Client: The target is a bacterial toxin-antitoxin system YwqK family antitoxin: MNEELVVDGERVDRYANGTVKAVGHVRDGQLDGAWRWYRIDGSLMRTGQFDLGVQVGQWQTFDRTGRLVKTTTFKPRPVA

The starting nanobody, numbered sequentially like the target, is: QVQLVESGGGSVQAGGSLRLSCAASGYTDSIEVVGWFRQAPGKEREGVAALLTFAGVTYYADSVKGRFTVSLDNAKNTVYLQMNSLKPEDTALYYCAAEDEMVPQNLLAPSYSYWGQGTQVTVSA

Structure prediction before any mutation:
């Protein structure tokens, strides 16, 4: 489990040139809920979601032209 | 295909530090996770640390939290494992592993598709 200290709420990560790299939320110091990743050219690269740091549900990867090229489906977060 | 080469292993006294490197080559753009694993004599291979490359998210086994740090140098296609405050029980053959398609939900599980040959770490009391 990732225990990195981060500010809860909406988070935007950027490439060095300022373009958006990732958008999503943080809860209890972990990635949580829906997240999106972009390439440096602005094209959507990947969508998915976390349940407090664990990949869950459907994840989709797109090429630079917007075509869906990969889908992975994760089961719900295992119960503790 | 992806090839992985570990380096940086060696012998050190307890309390010391080592940095392992995992250099990746081939079709590295599709790698989604890199994991570090270790196997001591007479024990099963166990996950030590993992990194989701696209997200920068890291996982650590409880036994190494606070002592080991994984990082990525995209320009060199190299993942590092910084090992500090080493203990004799850290003695093992260390492997890096990578996955590009069938990413496991438990990133410390040894179900990765690509493996290096391993590098030995020996920690003496």
């Amino acid at each position: 489990m990732n225990e990195e200290l981060v500010v809860d709420g909406e988070r935007v990560d950027r490439y060095a040139n300022g373009t958006v790299k990732a958008v999503g939320h943080v809860r209890d110091g972990q990635l949580d809920g829906a997240w999106r990743w972009y390439r440096i050219d602005g094209s959507l690269m990947r969508t998915g979601q976390f349940d407090l740091g664990v990949q869950v549900g459907q994840w989709q990867t797109f090429d630079r032209t917007g075509r869906l090229v990969k889908t992975t489906t994760f089961k719900p977060r295992p119960v503790a | 295909q992806v090839q992985l080469v570990e380096s940086g292993g060696g012998s050190v006294q307890a309390g010391g530090s080592l940095r392992l490197s995992c250099a990746a080559s081939g079709y590295t753009d599709s790698i989604e996770v890199v994991g570090w694993f270790r196997q001591a004599p007479g024990k099963e291979r166990e996950g030590v640390a993992a990194l989701l490359t696209f997200a920068g998210v890291t996982y650590y086994a409880d036994s190494v939290k606070g002592r080991f740090t994984v990082s990525l140098d995209n320009a060199k296609n190299t993942v590092y494992l910084q090992m500090n405050s080493l203990k004799p029980e850290d003695t093992a053959l260390y492997y890096c592993a990578a996955e590009d398609e069938m990413v496991p939900q438990n990133l410390l599980a040894p179900s990765y598709s690509y493996w290096g040959q391993g590098t030995q770490v020996t920690v003496s009391a």

Consultant: Every structure and binding change here is a computed prediction, not an observation.

Client: What's the binding outcome of the first trial, T53V/E99Q/L107H?

Consultant: A predicted improvement, so it becomes the baseline. In the binder's CDR3, Leu107 has no steady target contact, whereas the polar ring of His107 hydrogen-bonds to target Gln55. Positions 53 in CDR2 and 99 in CDR3 make no lasting contact before or after.

The pose also shifts. Binder Val57 gains packing against target Phe50, Met102 settles against target Arg46, and Glu101 forms a salt bridge with target Lys70. Binder Glu32 gives up its packing on Arg46 and its bridge to Lys70, and binder Asp100 loses its backbone bond to Lys70. No single mutation can take the credit.

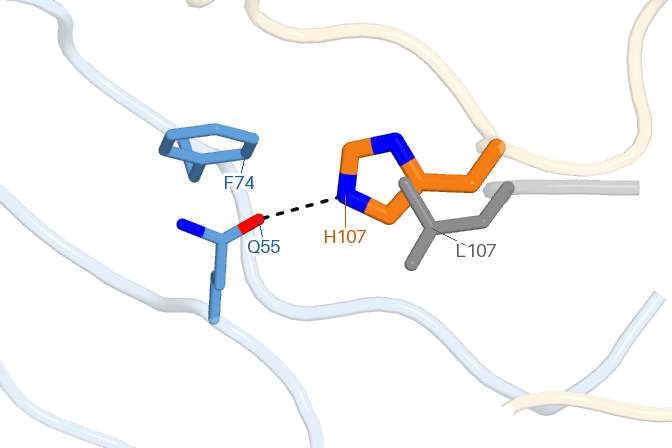
L107H beside target Gln55 and Phe74, with the old side chain gray, the new one orange and target residues blue. These views use one predicted model apiece and draw its polar contacts as dashes; the description keeps to bonds found in a majority of the models.

Client: Verdict on Y59F?

Consultant: Detrimental, by prediction. Binder Tyr59, in CDR2, hydrogen-bonds to the backbone of target Gly53. Phenylalanine keeps the ring but lacks the hydroxyl, and only grazes Gly53. Binder Leu52 also loses contact with target Phe50. The hydroxyl appears to matter.

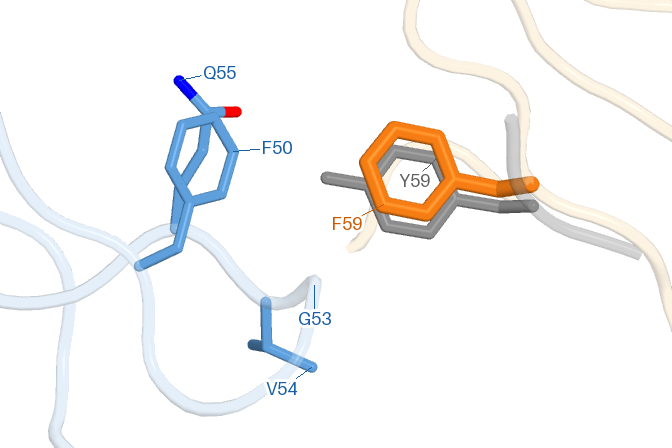
Y59F with target Phe50, Gly53, Val54 and Gln55.

Client: Label Y59D as gain, loss or neutral for binding.

Consultant: A predicted loss. Aspartate is polar, but makes no steady target contact here. Taken with phenylalanine, this suggests that the position needs both tyrosine's reach and its hydrogen-bond donor.

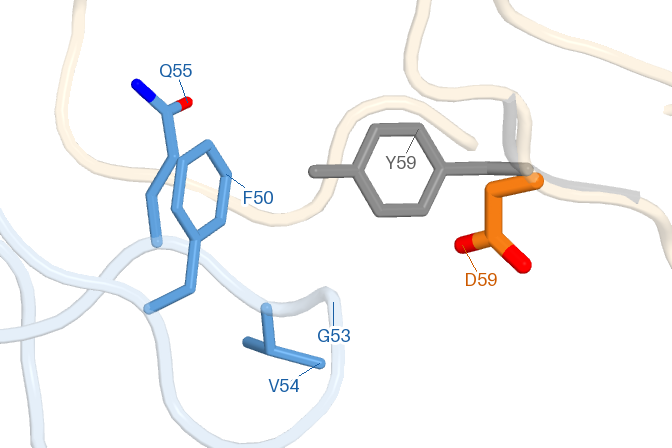
Y59D with target Phe50, Gly53, Val54 and Gln55.

Client: Would M102A compromise the binder's hold?

Consultant: Yes, the predicted hold weakens greatly. Met102 in CDR3 lies against target Arg46, Trp59, Thr72 and Phe74, with backbone hydrogen bonds to Lys70 and Thr72. Alanine rests against Lys70 alone. Binder Val103 and Gln105 pick up contacts, but Leu52, Glu101 and Pro104 each lose one. Methionine's long, flexible side chain probably fills space that a methyl group cannot.

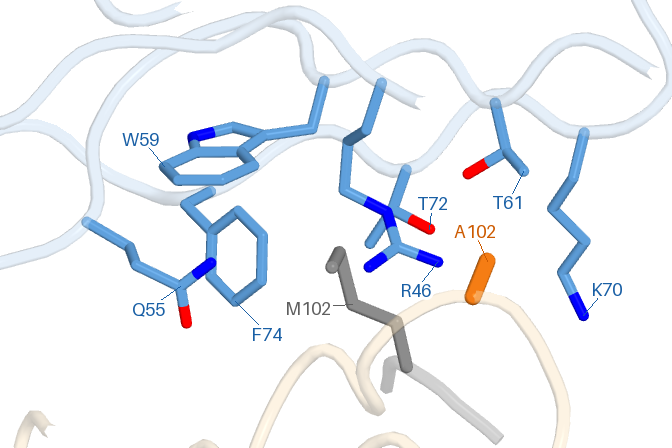
M102A among target Arg46, Trp59, Lys70, Thr72 and Phe74.

Client: Is E32S/A55R/Y59T favourable for binding?

Consultant: No, it is predicted to be highly unfavourable. In the baseline, Glu32 in CDR1 pairs with target Arg46, Ala55 in CDR2 sits against target Trp37, and Tyr59 bonds to target Gly53. The variant has no reliable pose, so its contacts are unknown. Lost charge, added bulk and shorter reach could each contribute.

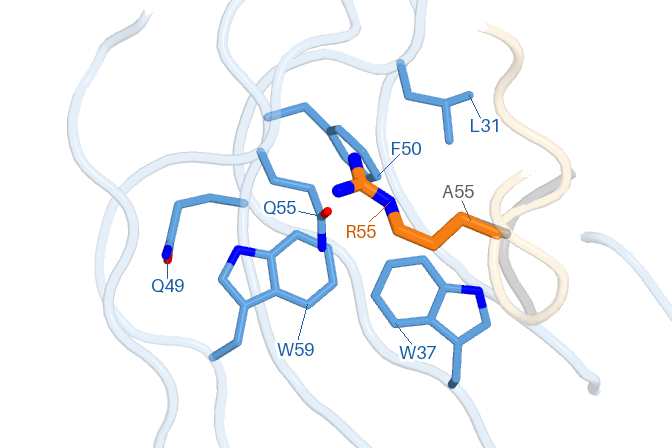
A55R laid onto the earlier pose, near target Leu31, Trp37 and Phe50.

Client: If E32L were made, would it lose grip?

Consultant: Yes, its modelled grip loosens sharply. Leucine lies against target Trp37 and Arg46 in a different pose, but cannot form glutamate's salt bridge with Arg46. This single mutation suggests that hydrophobic contact is a poor substitute for the charge pair.

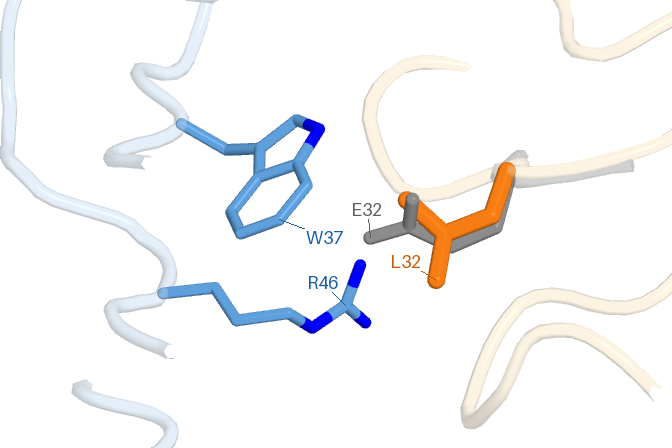
E32L with target Trp37 and Arg46, the old binder laid onto the new pose.

Client: What's the binding outcome of E32D/V57F?

Consultant: A large predicted reduction, with no dependable pose. Aspartate keeps the charge but may be too short to reach target Arg46. Phenylalanine may crowd the spot where Val57, in CDR2, meets target Leu31 and Phe50. The trial cannot separate these possibilities.

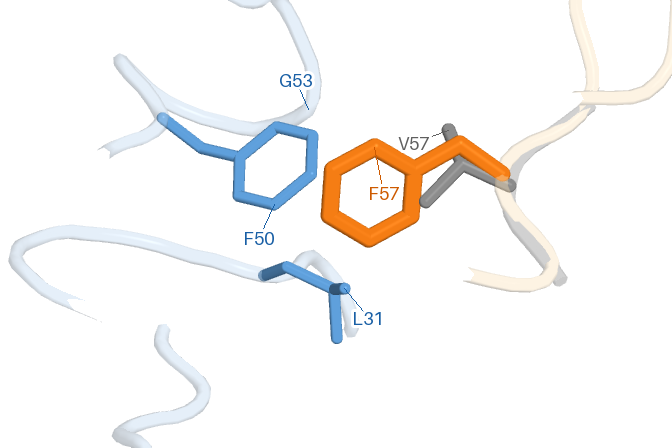
V57F laid onto the earlier pose, near target Leu31, Phe50 and Gly53.

Client: Verdict on F54L/A55S/Y59V?

Consultant: Strongly detrimental in the prediction, and the binder cannot be placed with confidence. Its Phe54 normally nestles against target Trp37, Arg46 and Trp59, surroundings that suit an aromatic ring. These CDR2 mutations remove that ring, put a polar group beside Trp37 and delete the hydroxyl that bonds to target Gly53. Any of them might hurt.

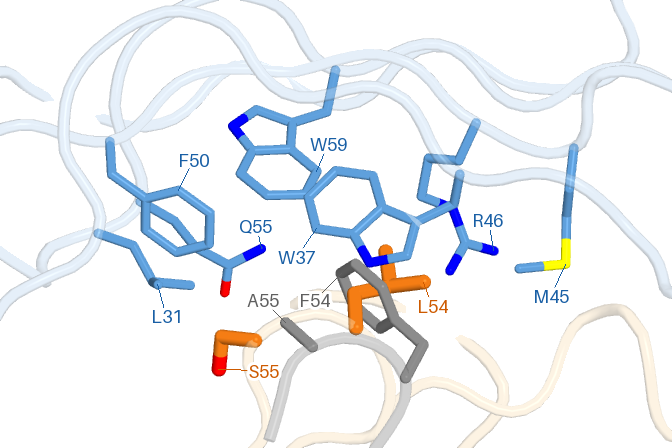
F54L/A55S with target Leu31, Trp37, Met45, Arg46 and Trp59.

Client: Is F54D/Y59E/P104F a gain, a loss or neutral?

Consultant: A large predicted loss, without a trustworthy pose. Two aromatic binder residues become acids, probably sacrificing the packing around target Trp37 and the bond to Gly53. Pro104 in CDR3, which rests on target Thr72 and Phe74, also gives way to a bulkier residue, so the blame cannot be assigned.

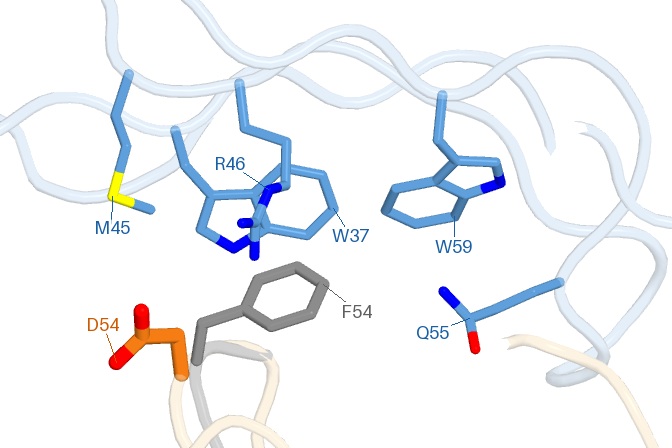
F54D laid onto the earlier pose, among target Trp37, Met45, Arg46 and Trp59.

Client: Would P104Q compromise the hold?

Consultant: Unlikely; the hold is predicted to tighten, and this becomes the baseline. Gln104 only brushes target Phe74, giving up proline's packing there and on Thr72. However, neighbouring binder Gln105 gains contact with target Val54 and hydrogen bonds to the backbones of target Gln55 and Lys75.

Meanwhile, binder Glu101 loses its salt bridge to target Lys70, and Met102 loses its backbone bond to Lys70 and its packing on Thr72. The benefit may be indirect, with glutamine letting the loop seat Gln105 better.

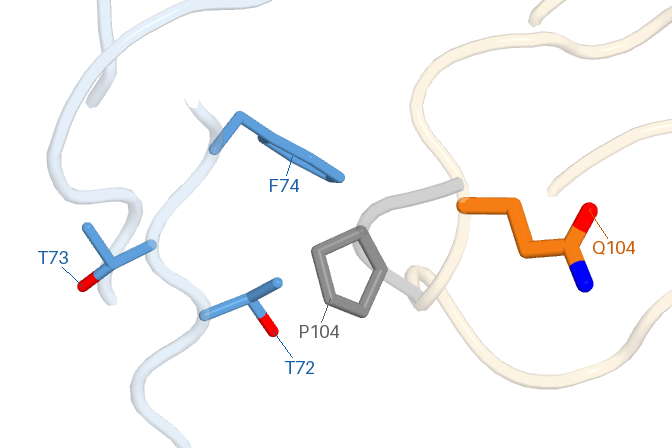
P104Q beside target Thr72, Thr73 and Phe74.

Client: Is Q104W a favourable change?

Consultant: No, it is computed to be unfavourable. Tryptophan, like glutamine, hardly reaches target Phe74, so its large ring adds no real packing. The contacts don't explain the decline.

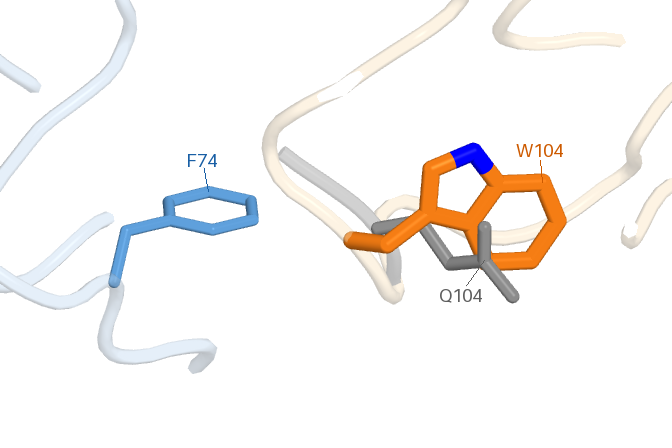
Q104W beside target Phe74.

Client: Would F54Y/Q104K lose grip on the target?

Consultant: Yes, its predicted grip loosens greatly. Binder Tyr54 keeps contact with target Trp37, Arg46 and Trp59 and adds a hydrogen bond to Gln55, but loses the contact that Phe54 has with target Met45 in this baseline. Binder Lys104 merely skims Gln55 and Phe74. The hydroxyl may fit poorly despite its new bond, though the lysine could also be responsible.

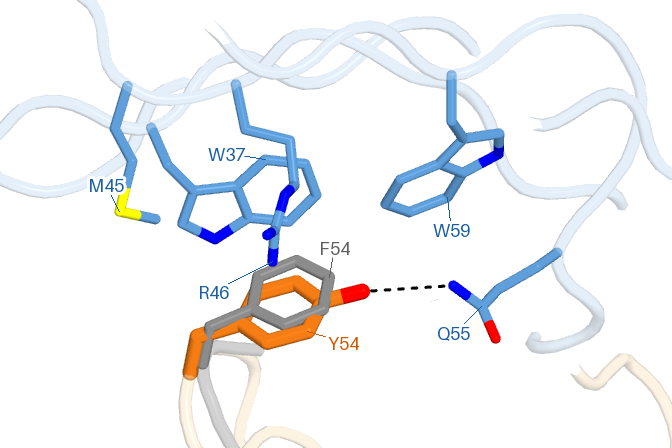
F54Y among target Trp37, Met45, Arg46, Gln55 and Trp59.

Client: What's the binding outcome of L108F?

Consultant: A predicted reduction. Neither residue at this CDR3 position steadily touches the target, but binder His107 loses its hydrogen bond to target Gln55. The larger ring may disturb its neighbour's placement.

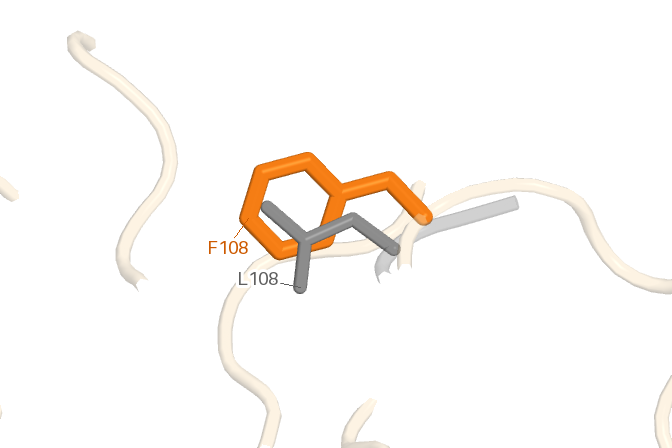
L108F, with no target residue close enough to be drawn.

Client: Verdict on F54L/E101S/V103D?

Consultant: Very detrimental, by prediction, and no pose is convincing. In the baseline, CDR3 residues Glu101 and Val103 only graze target Lys70 and Phe74 respectively, while Phe54 is well packed. Losing its ring is a plausible cause, but leucine is not tested alone.

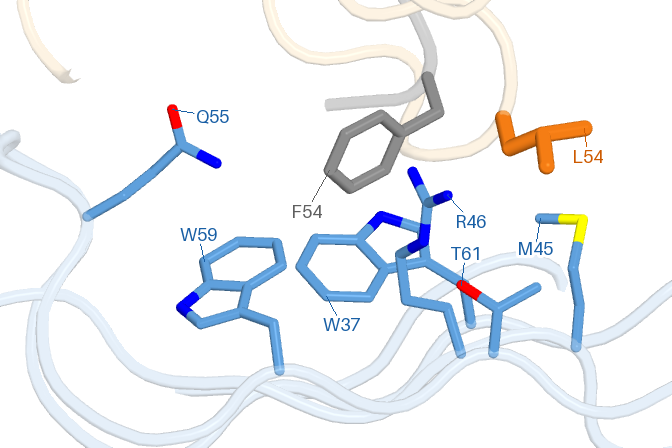
F54L among target Trp37, Met45, Arg46 and Trp59.

Client: Label T28I as gain, loss or neutral.

Consultant: Neutral in the prediction. Neither threonine nor the more hydrophobic isoleucine makes a lasting target contact from this CDR1 position. The baseline keeps Thr28.

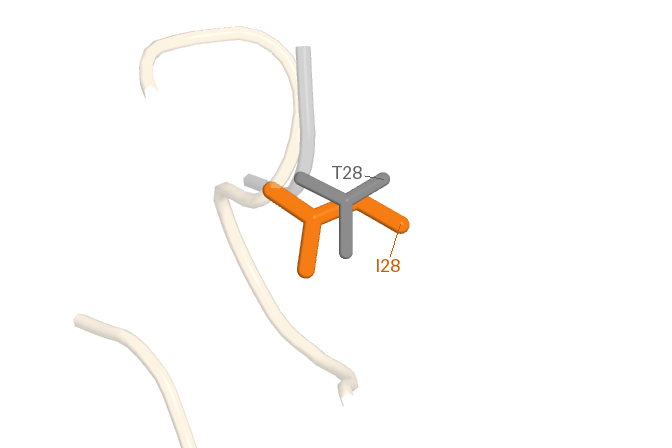
T28I, with no target residue near enough to show.

Client: Would F54R/Y59L compromise the hold?

Consultant: Yes, it is expected to do so severely, and the pose is uncertain. Arginine would bring positive charge next to target Arg46, where the phenyl ring sits, and leucine cannot supply tyrosine's bond to target Gly53. Either could be costly.

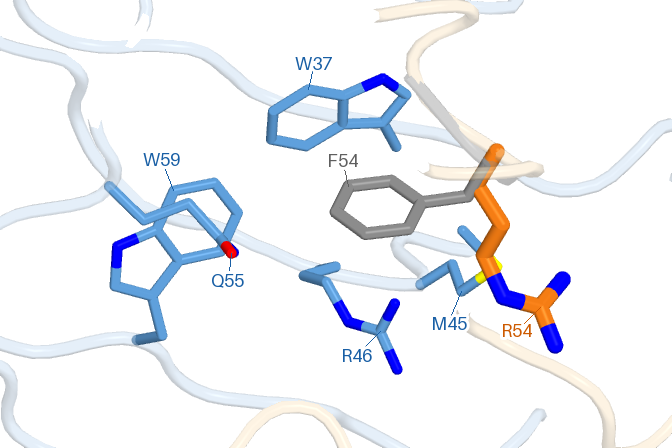
F54R laid onto the earlier pose, among target Trp37, Met45, Arg46 and Trp59.

Client: Is D29S/I31L favourable for binding?

Consultant: Yes, it is predicted to be favourable and becomes the baseline. Neither CDR1 position holds a steady target contact before or after, but binder Met102 regains its packing on target Thr72. Removing a charge and reshaping a hydrophobic side chain may adjust the loops, though the contacts don't show how, or which mutation matters.

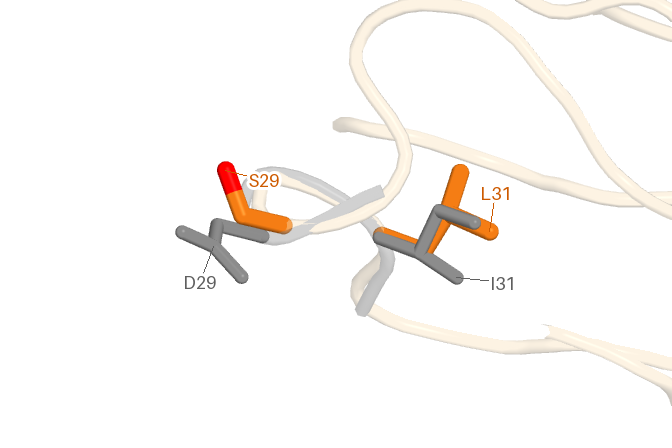
Binder mutations D29S/I31L, with no target residue close enough to be drawn.

Client: If E32G/F54I were made, would it lose grip?

Consultant: Yes, the modelled grip loosens drastically, and no clear pose emerges. Glycine has no side chain to form binder Glu32's salt bridge with target Arg46. Branched isoleucine may also fit less well than binder Phe54's flat ring against target Trp37, Met45, Arg46 and Trp59. Either mutation, or both, could be responsible.

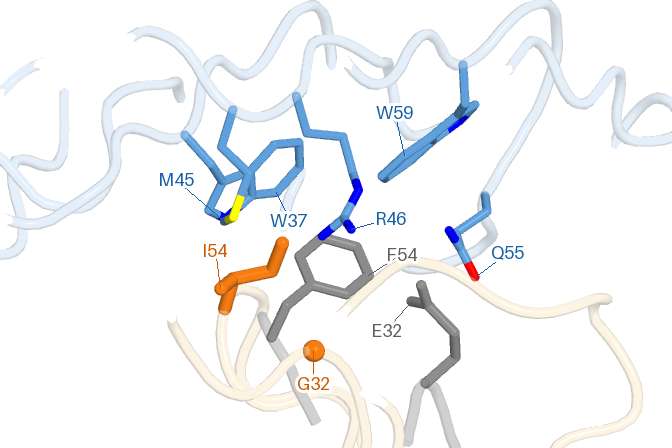
E32G/F54I with target Trp37, Met45, Arg46, Gln55 and Trp59.

Client: What's the binding outcome of L52A?

Consultant: A large predicted reduction. Leu52 in CDR2 lies against target Phe50 and Gln55, and the alanine variant has no reliable pose. Trimming the side chain probably leaves a gap in the interface.

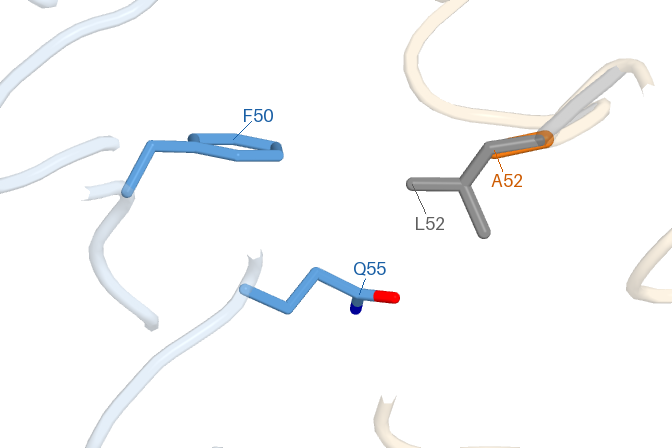
L52A laid onto the earlier pose, beside target Phe50 and Gln55.

Client: Which design comes out best overall?

Consultant: The one carrying D29S/I31L/T53V/E99Q/P104Q/L107H. It is predicted to bind far better than the start, with a confidently modelled interface.

Its sequence is: QVQLVESGGGSVQAGGSLRLSCAASGYTSSLEVVGWFRQAPGKEREGVAALLVFAGVTYYADSVKGRFTVSLDNAKNTVYLQMNSLKPEDTALYYCAAQDEMVQQNHLAPSYSYWGQGTQVTVSA

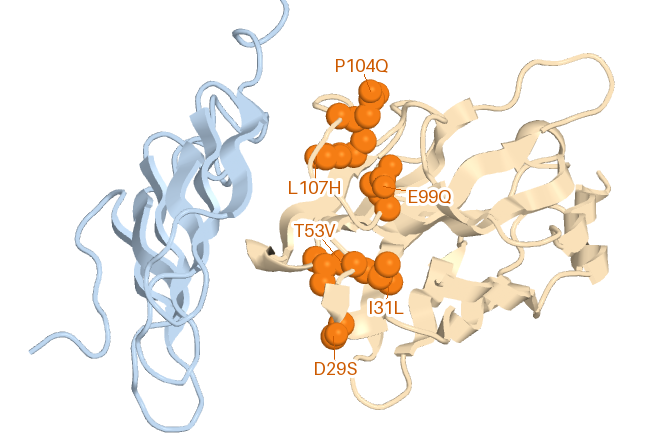
The whole final complex, with the target pale blue, the binder pale orange and side chains that differ from the start as orange spheres.

Client: What does this target want from a binder?

Consultant: The predictions favour a hydrophobic centre: binder Phe54 against target Trp37, Met45, Arg46 and Trp59, and a long Met102 against target Arg46, Trp59, Thr72 and Phe74. Alongside, binder Leu52 and Val57 cover target Phe50, and a small Ala55 meets Trp37.

They also favour polar groups with enough reach: binder Glu32 for target Arg46, Tyr59 for the target's Gly53 backbone, Gln105 for its Gln55 and Lys75 backbones, and His107 for its Gln55. At binder position 104, glutamine fares better than proline or tryptophan.

They disfavour trimming Leu52 or Met102, swapping Glu32 for leucine, losing Tyr59's hydroxyl and putting phenylalanine at 108. Every variant replacing Phe54 fares much worse, though always alongside other mutations.